# Nanobody substitutions against a DUF465 domain-containing protein

The target is a bacterial DUF465 domain-containing protein.

Target sequence: MKEQEIVELLKKENDEFRKLSEEHRSLDMVLAEIDNKRYLTQEEEIERKKIQKQKLMKKDQMAALVRKYKKSHSLN

Starting nanobody, numbered sequentially along the chain: QVQLVESGGGLVQAGGSLRLSCAASGFISSRDIMAWYRQAPGKQRELVAAIFLTRTGLYADFVKGRFTISRGNAKNTVYLQMNSLSVEDTAVYYCATEKINPGGYIDSYWGQGTQVTVSS

In silico complex, binder last:
Amino acid sequence: MKEQEIVELLKKENDEFRKLSEEHRSLDMVLAEIDNKRYLTQEEEIERKKIQKQKLMKKDQMAALVRKYKKSHSLN
Amino acid sequence: QVQLVESGGGLVQAGGSLRLSCAASGFISSRDIMAWYRQAPGKQRELVAAIFLTRTGLYADFVKGRFTISRGNAKNTVYLQMNSLSVEDTAVYYCATEKINPGGYIDSYWGQGTQVTVSS
């Protein structure tokens, strides 16, 4: 079973994974809006970096759930 | 604190179109995300489309160009134009606002939903 198939399954069957996926998507939309600006203030640049870190943390948490799924289902 | 009311659902023939509307009352910030979700019987809810301010909407893969999310003249109204509907689109459609808190957590506010039924 390919990793992307596991991701789609977890979005449908795992409430924690689905919530993380929604949070990751929302943070990504905020980053896209910030990146649409011509100029960023120093404060806005700090905010951008903070949001990038939060997005990465959501991705890492999702990856951990995929690894847990693979282990409990004897997958690679 | 935020109240959402969906409208525009109903029964439609396959290949047809519907336009869903969502009116929000209460405080809506320009930093809030507006979204449509759907839930078919026996399934978990899933994102259909989301929109942030003036940007082009984000869509789930299953939409395949058939639906368009947009905001109305007032920032507290959002629409979902649904074209080329098929039986698989039958579901209750929910409007939601998503407020991103410090730490990257989302507080969501939901409408009561509007039924969309596509007959073959």

All structures and binding effects here are predictions from computer-built interfaces, not measurements.

## Design 1: R31Y+F52A+E98L

The predicted verdict on R31Y+F52A+E98L is strongly destabilizing for binding compared with the starting nanobody, our initial reference. There, binder R31 in CDR1 forms a salt bridge with target E47, and F52 in CDR2 lies against target V30 and E33. Binder E98 in CDR3 pairs with target R25 and hydrogen-bonds to target S26.

The substitutions remove both charges and the ring at 52, and the model finds no reliable placement for the nanobody. Any of the three could be responsible, and none is kept.

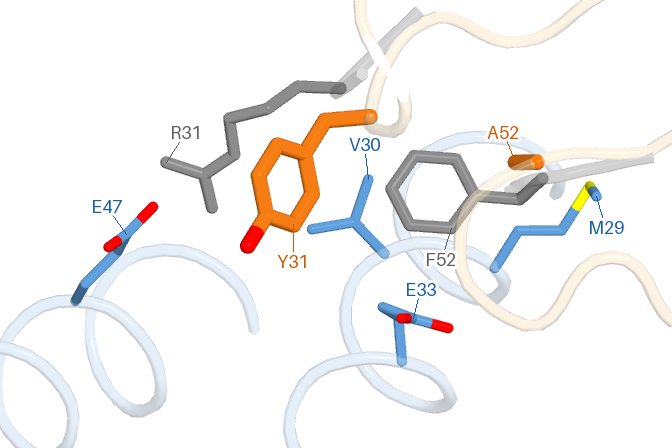
R31Y and F52A are overlaid on the reference pose near target M29, V30, E33 and E47, with old side chains gray, new ones orange and target residues blue. In every panel, a dashed line is a polar contact in that particular model; a bond that most other predictions lack is treated as absent in the text.

## Design 2: I33F

Here's the takeaway for I33F: predicted binding deteriorates. Binder I33 in CDR1 rests against S26 and M29 on a target helix, whereas the phenylalanine version has no dependable pose. A rigid ring may be too bulky for a space that suits isoleucine, so the reference keeps I33.

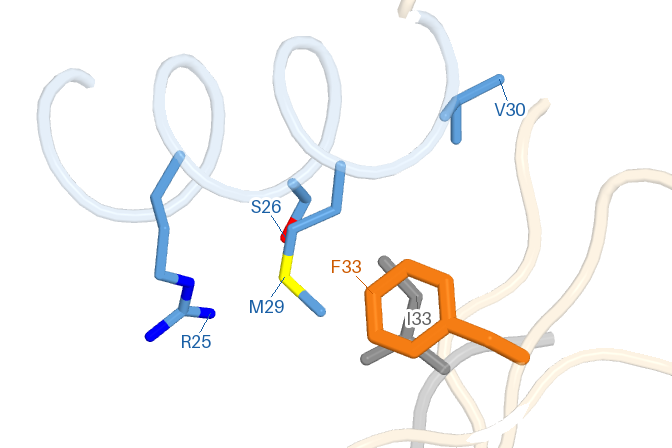
I33F is shown with target R25, S26, M29 and V30.

## Design 3: I106F

If I106F is applied to the binder, binding is expected to drop sharply. Binder I106 in CDR3 sits against target E23 and S26, and its backbone hydrogen-bonds to that same glutamate. With phenylalanine, the complex becomes uncertain. My guess is that the larger side chain cannot fit without displacing the backbone. I106 stays.

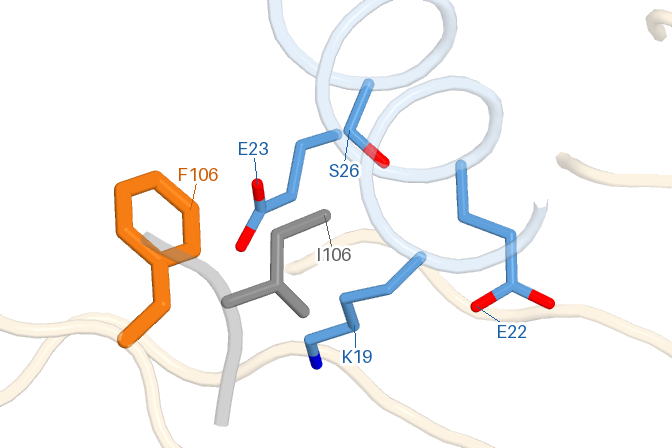
I106F is overlaid on the reference pose beside target K19, E22, E23 and S26.

## Design 4: I51L

The I51L substitution boosts predicted affinity for the target. This CDR2 residue only grazes target M29, whether it is isoleucine or leucine, so the contacts don't explain the gain. Moving the side chain's branch point might alter how the loop settles. The design with L51 becomes the reference.

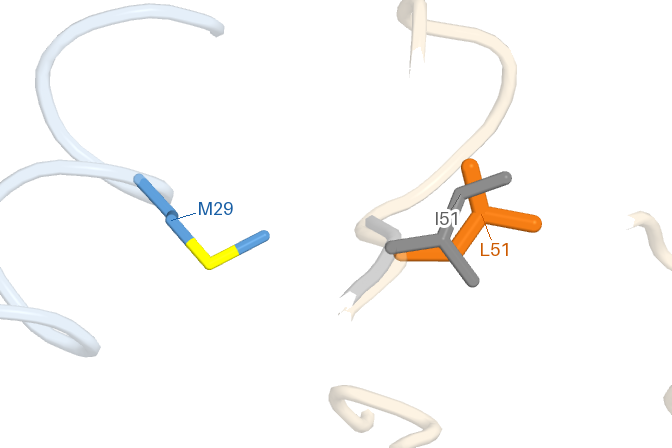
I51L is shown with target M29.

## Design 5: G57T

I'd call G57T a heavy loser for predicted binding on this reference. Binder G57 in CDR2 makes no consistent contact with the target, yet the threonine version cannot be placed with confidence. Glycine allows backbone shapes that threonine resists, so an indirect effect on the loop is possible in this sequence. The reference is unchanged.

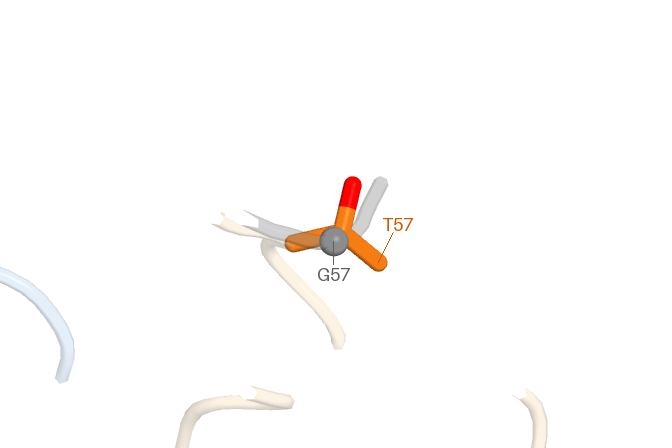
G57T is overlaid on the reference pose, with no target residue near enough to draw.

## Design 6: L58Y

For L58Y, the computed verdict is destabilizing for binding. Binder L58 in CDR2 touches target R25 and M29, while tyrosine keeps only the methionine contact. In this setting, a flat ring may fit beside the arginine less well than leucine does. The reference retains L58.

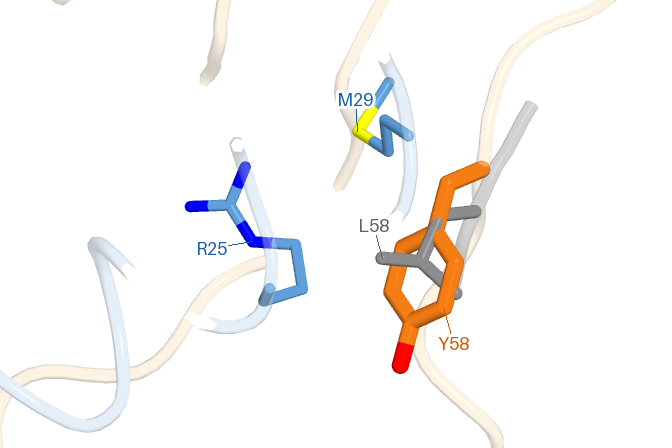
L58Y is shown with target R25 and M29.

## Design 7: R31I

The takeaway for R31I is that modelled binding deteriorates badly. In the current reference, binder R31 only brushes target E47. Isoleucine finds no steady partner, and the nanobody adopts a different pose. Losing so faint a contact hardly explains so large a drop, and I suspect the repositioning matters more. This design is set aside.

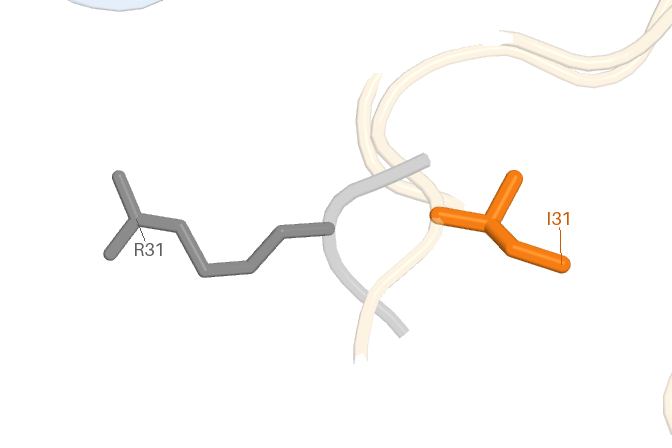
R31I is shown with the previous binder overlaid on the new pose and no target residue within drawing range.

## Design 8: I33F on the L51 background

Apply I33F to the reference carrying L51, and predicted binding goes far down. Binder I33 still contacts target S26 and M29, and the ring again leaves the pose unresolved. A loss on both backgrounds strengthens the inference that room here is limited. I33 stays.

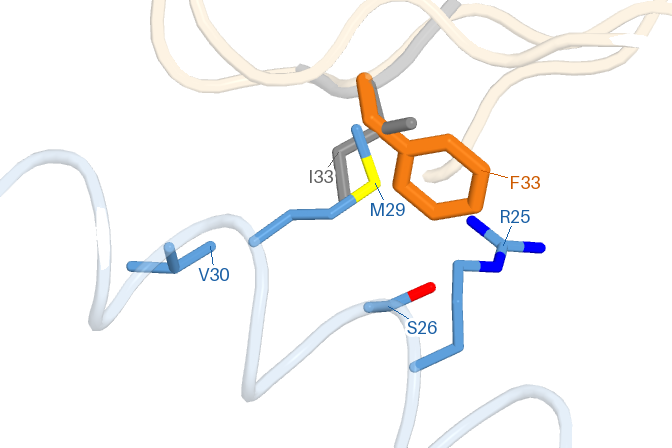
I33F is overlaid on the reference pose among target R25, S26, M29 and V30.

## Design 9: R31I+L58Y+P102S

The R31I+L58Y+P102S combination severely compromises predicted affinity. In the reference, binder R31 lightly touches target E47, binder L58 meets target R25 and M29, and P102 in CDR3 has no lasting target contact.

The design yields no trustworthy complex to compare. Two of its substitutions already lose individually on this background, and removing proline may loosen CDR3, but this result cannot apportion the damage. The reference stands.

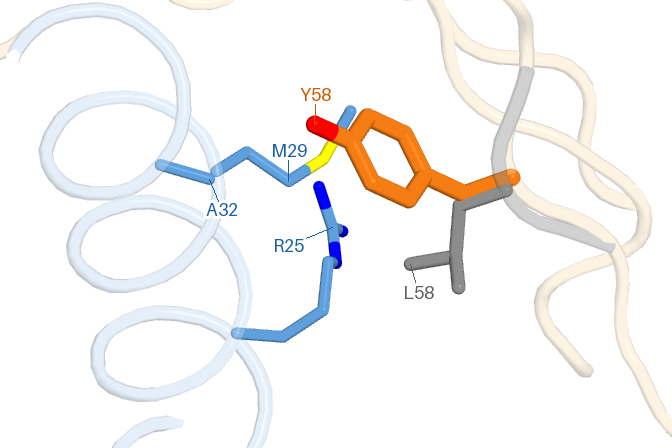
L58Y from this combination is overlaid on the reference pose near target R25, M29 and A32.

## Design 10: I33N

I'd rate I33N a big loser for computed binding. Isoleucine gives the binder a nonpolar surface against target S26 and M29. Asparagine is broadly similar in size but polar, and with it no convincing pose emerges. Together with I33F, this suggests that the position needs both modest size and hydrophobic character. I33 is retained.

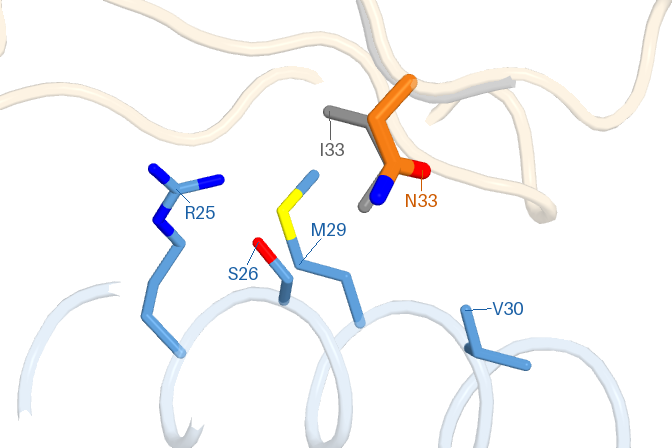
I33N is overlaid on the reference pose beside target R25, S26, M29 and V30.

## Design 11: R31I+L51I+L58Y

The predicted verdict on R31I+L51I+L58Y is stabilizing for binding. Binder position 31 trades its faint touch on target E47 for hydrophobic packing against target I34. Binder Y58 contacts target M29 but not R25, and the restored I51 gives up leucine's glancing contact with that methionine.

The interface also changes elsewhere. Binder I33 gains target V30, and binder T56 gains a hydrogen bond to target E33. Meanwhile, binder L53 leaves target E33, and binder E98 loses its salt bridge with target R25.

R31I and L58Y each lose alongside L51, yet win together alongside I51, so these effects evidently don't just add up. All three substitutions carry forward, making the new reference the starting sequence plus R31I+L58Y.

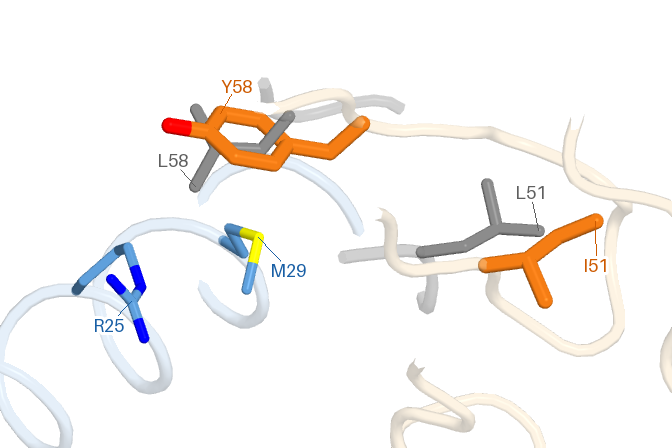
L58Y and L51I are shown with target R25 and M29.

## Design 12: I31V+T56D+Y105D

Here's the upshot of I31V+T56D+Y105D: predicted binding deteriorates steeply. The reference has binder I31 against target I34, binder T56 hydrogen-bonded to target E33, and Y105 of CDR3 against target Q54.

The new design has no reliable pose. Valine shortens a hydrophobic side chain, aspartate at 56 could repel the target glutamate, and aspartate at 105 removes an aromatic surface. Each is a plausible cost, though none is isolated here, and all are dropped.

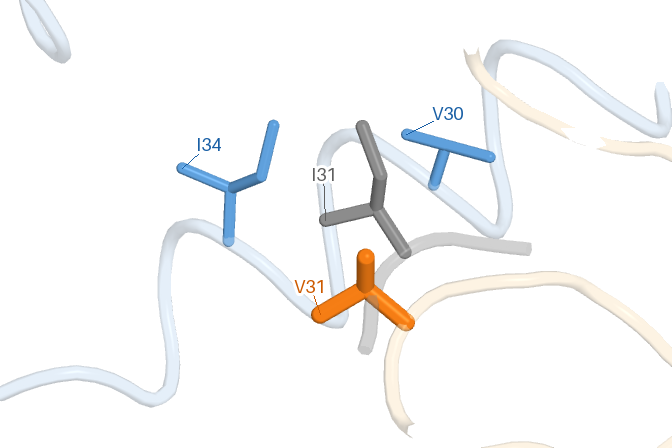
I31V is overlaid on the reference pose near target V30 and I34.

## Design 13: P102S

If P102S is applied to the binder, binding is expected to stay about flat. Proline just skims target E47, while serine makes a backbone hydrogen bond with target K50. Neighbouring binder G103 loses its backbone hydrogen bond to target E47, so the changes may cancel. The reference keeps P102.

This sequence differs from design 9 only in having I51 instead of L51. That points to leucine as the liability in that combination, despite its predicted benefit in the starting nanobody.

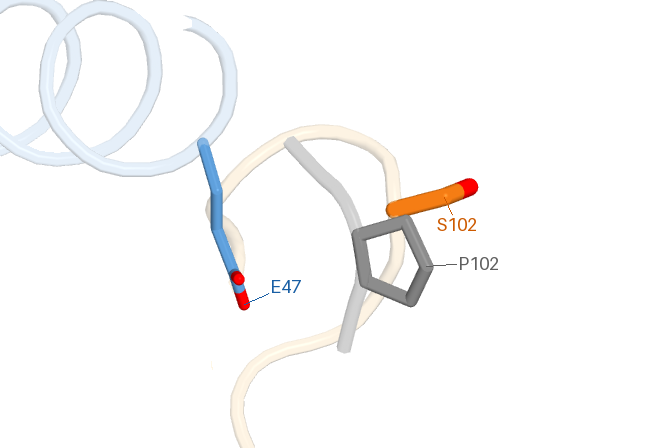
P102S is shown with target E47.

## Design 14: Y105L

The Y105L substitution greatly compromises modelled affinity. The binder's tyrosine lies against target Q54, which leucine scarcely reaches. Over in CDR2, binder R55 gains a salt bridge with target E33 as binder T56 loses its hydrogen bond there. Tyrosine's reach and broad face probably matter, and the added charge pair does not appear to compensate. Y105 stays.

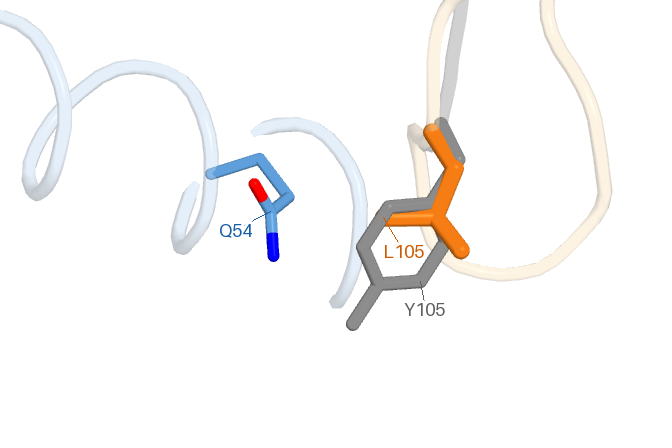
Y105L is shown with target Q54.

## Design 15: G57T on the R31I+L58Y background

I'd call G57T a winner for predicted binding this time. Neither glycine nor threonine at binder position 57 holds a steady target contact, so the contacts leave the gain unexplained.

The same substitution loses heavily in design 5, where binder positions 31, 51 and 58 differ. Perhaps threonine favors a CDR2 shape that suits the present neighbours but conflicts with the earlier ones. T57 joins the reference.

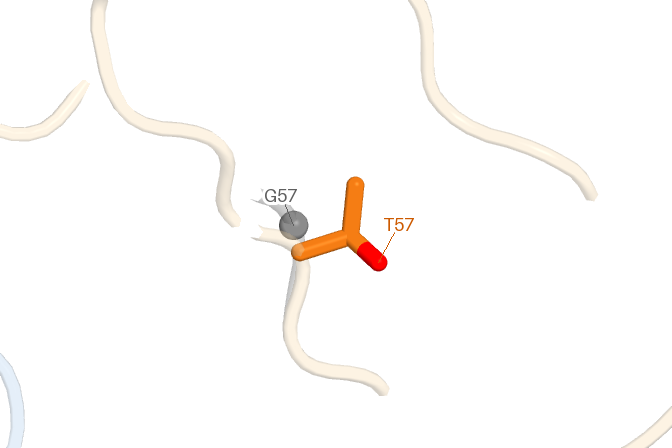
G57T is shown with no target residue close enough to draw.

## Design 16: F52H

For F52H, the computed verdict is strongly destabilizing for binding. Binder F52 spans target M29, V30 and E33, but histidine keeps only the glutamate contact. Binder I33 shifts from target V30 to M29, and binder Y105 loses both its packing and its hydrogen bond with target Q54.

There are gains too: a backbone hydrogen bond from binder T56 to target E33, and contact between binder Y58 and target R25. Still, the smaller, more polar ring seems a poor cover for this hydrophobic patch. F52 is retained.

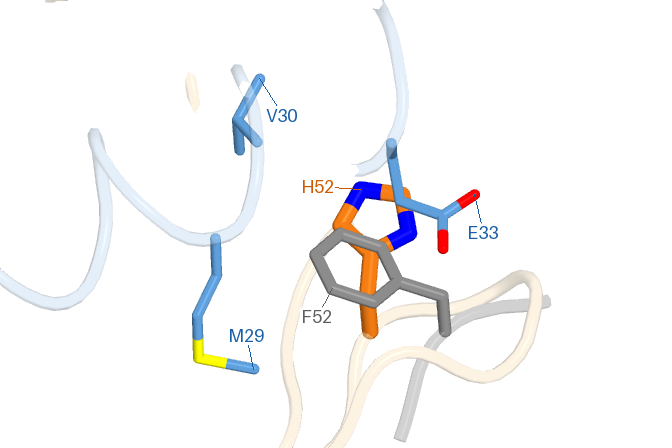
F52H is shown with target M29, V30 and E33.

## Design 17: F52K

The takeaway for F52K is a large deterioration in predicted binding. Lysine keeps contact with target M29 and E33 and even forms a salt bridge with the latter, but it misses target V30. Binder I33 again moves from target V30 to M29, while binder Y37 and Y58 pick up target E22 and R25, respectively.

Both replacements for F52 take binder positions 33 and 52 off target V30. I infer that covering this valine is worth more than the added charge pair. The reference is unchanged.

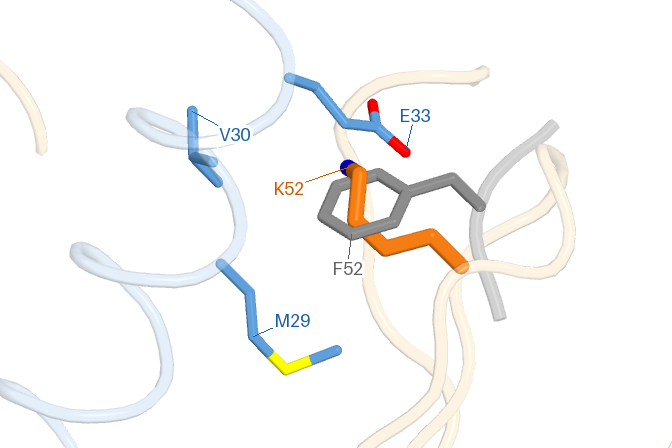
F52K is shown with target M29, V30 and E33.

## Design 18: T54Y

With T54Y applied to the binder, binding is predicted to go sharply down. Binder T54 in CDR2 nestles against target E33 and hydrogen-bonds to it, whereas the tyrosine version cannot be positioned reliably. Tyrosine also has a hydroxyl, but carries it at the far end of a bulky ring, probably too far out to reproduce that geometry. T54 stays.

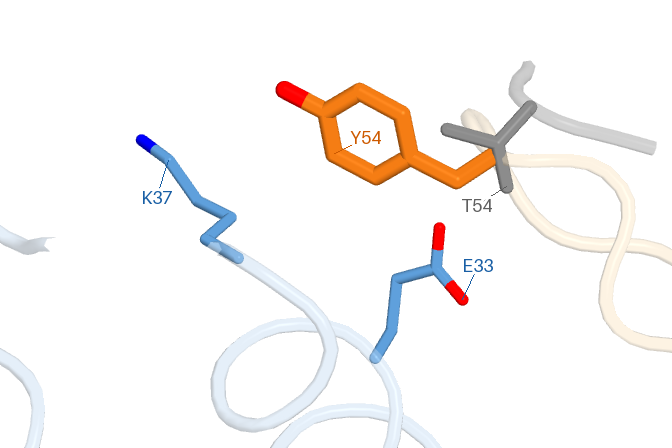
T54Y is overlaid on the reference pose near target E33 and K37.

## The best design: R31I+G57T+L58Y

Design 15 ranks highest overall, with predicted binding far better than the start and a confidently modelled interface.

Final sequence: QVQLVESGGGLVQAGGSLRLSCAASGFISSIDIMAWYRQAPGKQRELVAAIFLTRTTYYADFVKGRFTISRGNAKNTVYLQMNSLSVEDTAVYYCATEKINPGGYIDSYWGQGTQVTVSS

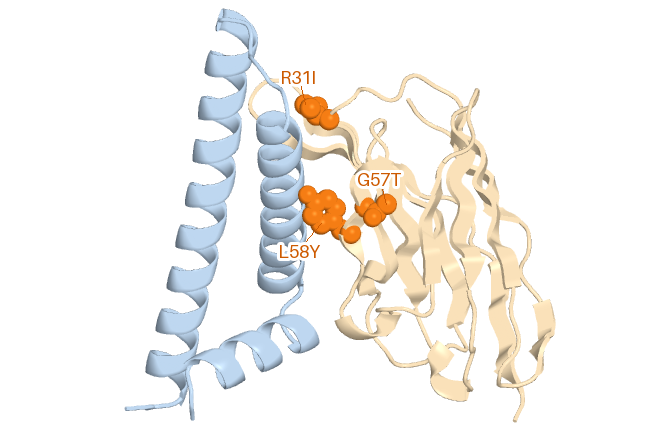
The whole final complex shows the target in pale blue and the binder in pale orange, with the R31I, G57T and L58Y side chains as orange spheres.

## What this target wants from a binder

The predictions favor hydrophobic coverage of the helical surface around target M29, V30 and I34. Binder F52 is central, and its nonpolar ring does much better than histidine or lysine. Beside it, a medium aliphatic side chain suits binder position 33. Binder I31 reaches target I34, A50 and Y58 meet target M29, I100 meets target V30, and I106 lies against target E23 and L27.

Around that patch, the favored design places polar partners. The binder's short hydroxyl side chains, T54 and T56, hydrogen-bond to target E33, and its Y105 offers target Q54 both a ring and a hydrogen bond. Binder E98 engages target S26, and the backbone of binder G103 and G104 engages target E47. Framework Y37, Q44 and R45 meet target R25, R18 and E22, respectively, although no substitution tests them.

The predictions disfavor extra aromatic bulk at binder positions 33, 54 and 106, polar replacements at 33 and 52, and leucine in place of Y105. They also favor treating binder I31, I51, T57 and Y58 as a set, because a substitution at these positions can help on one background and hurt on another.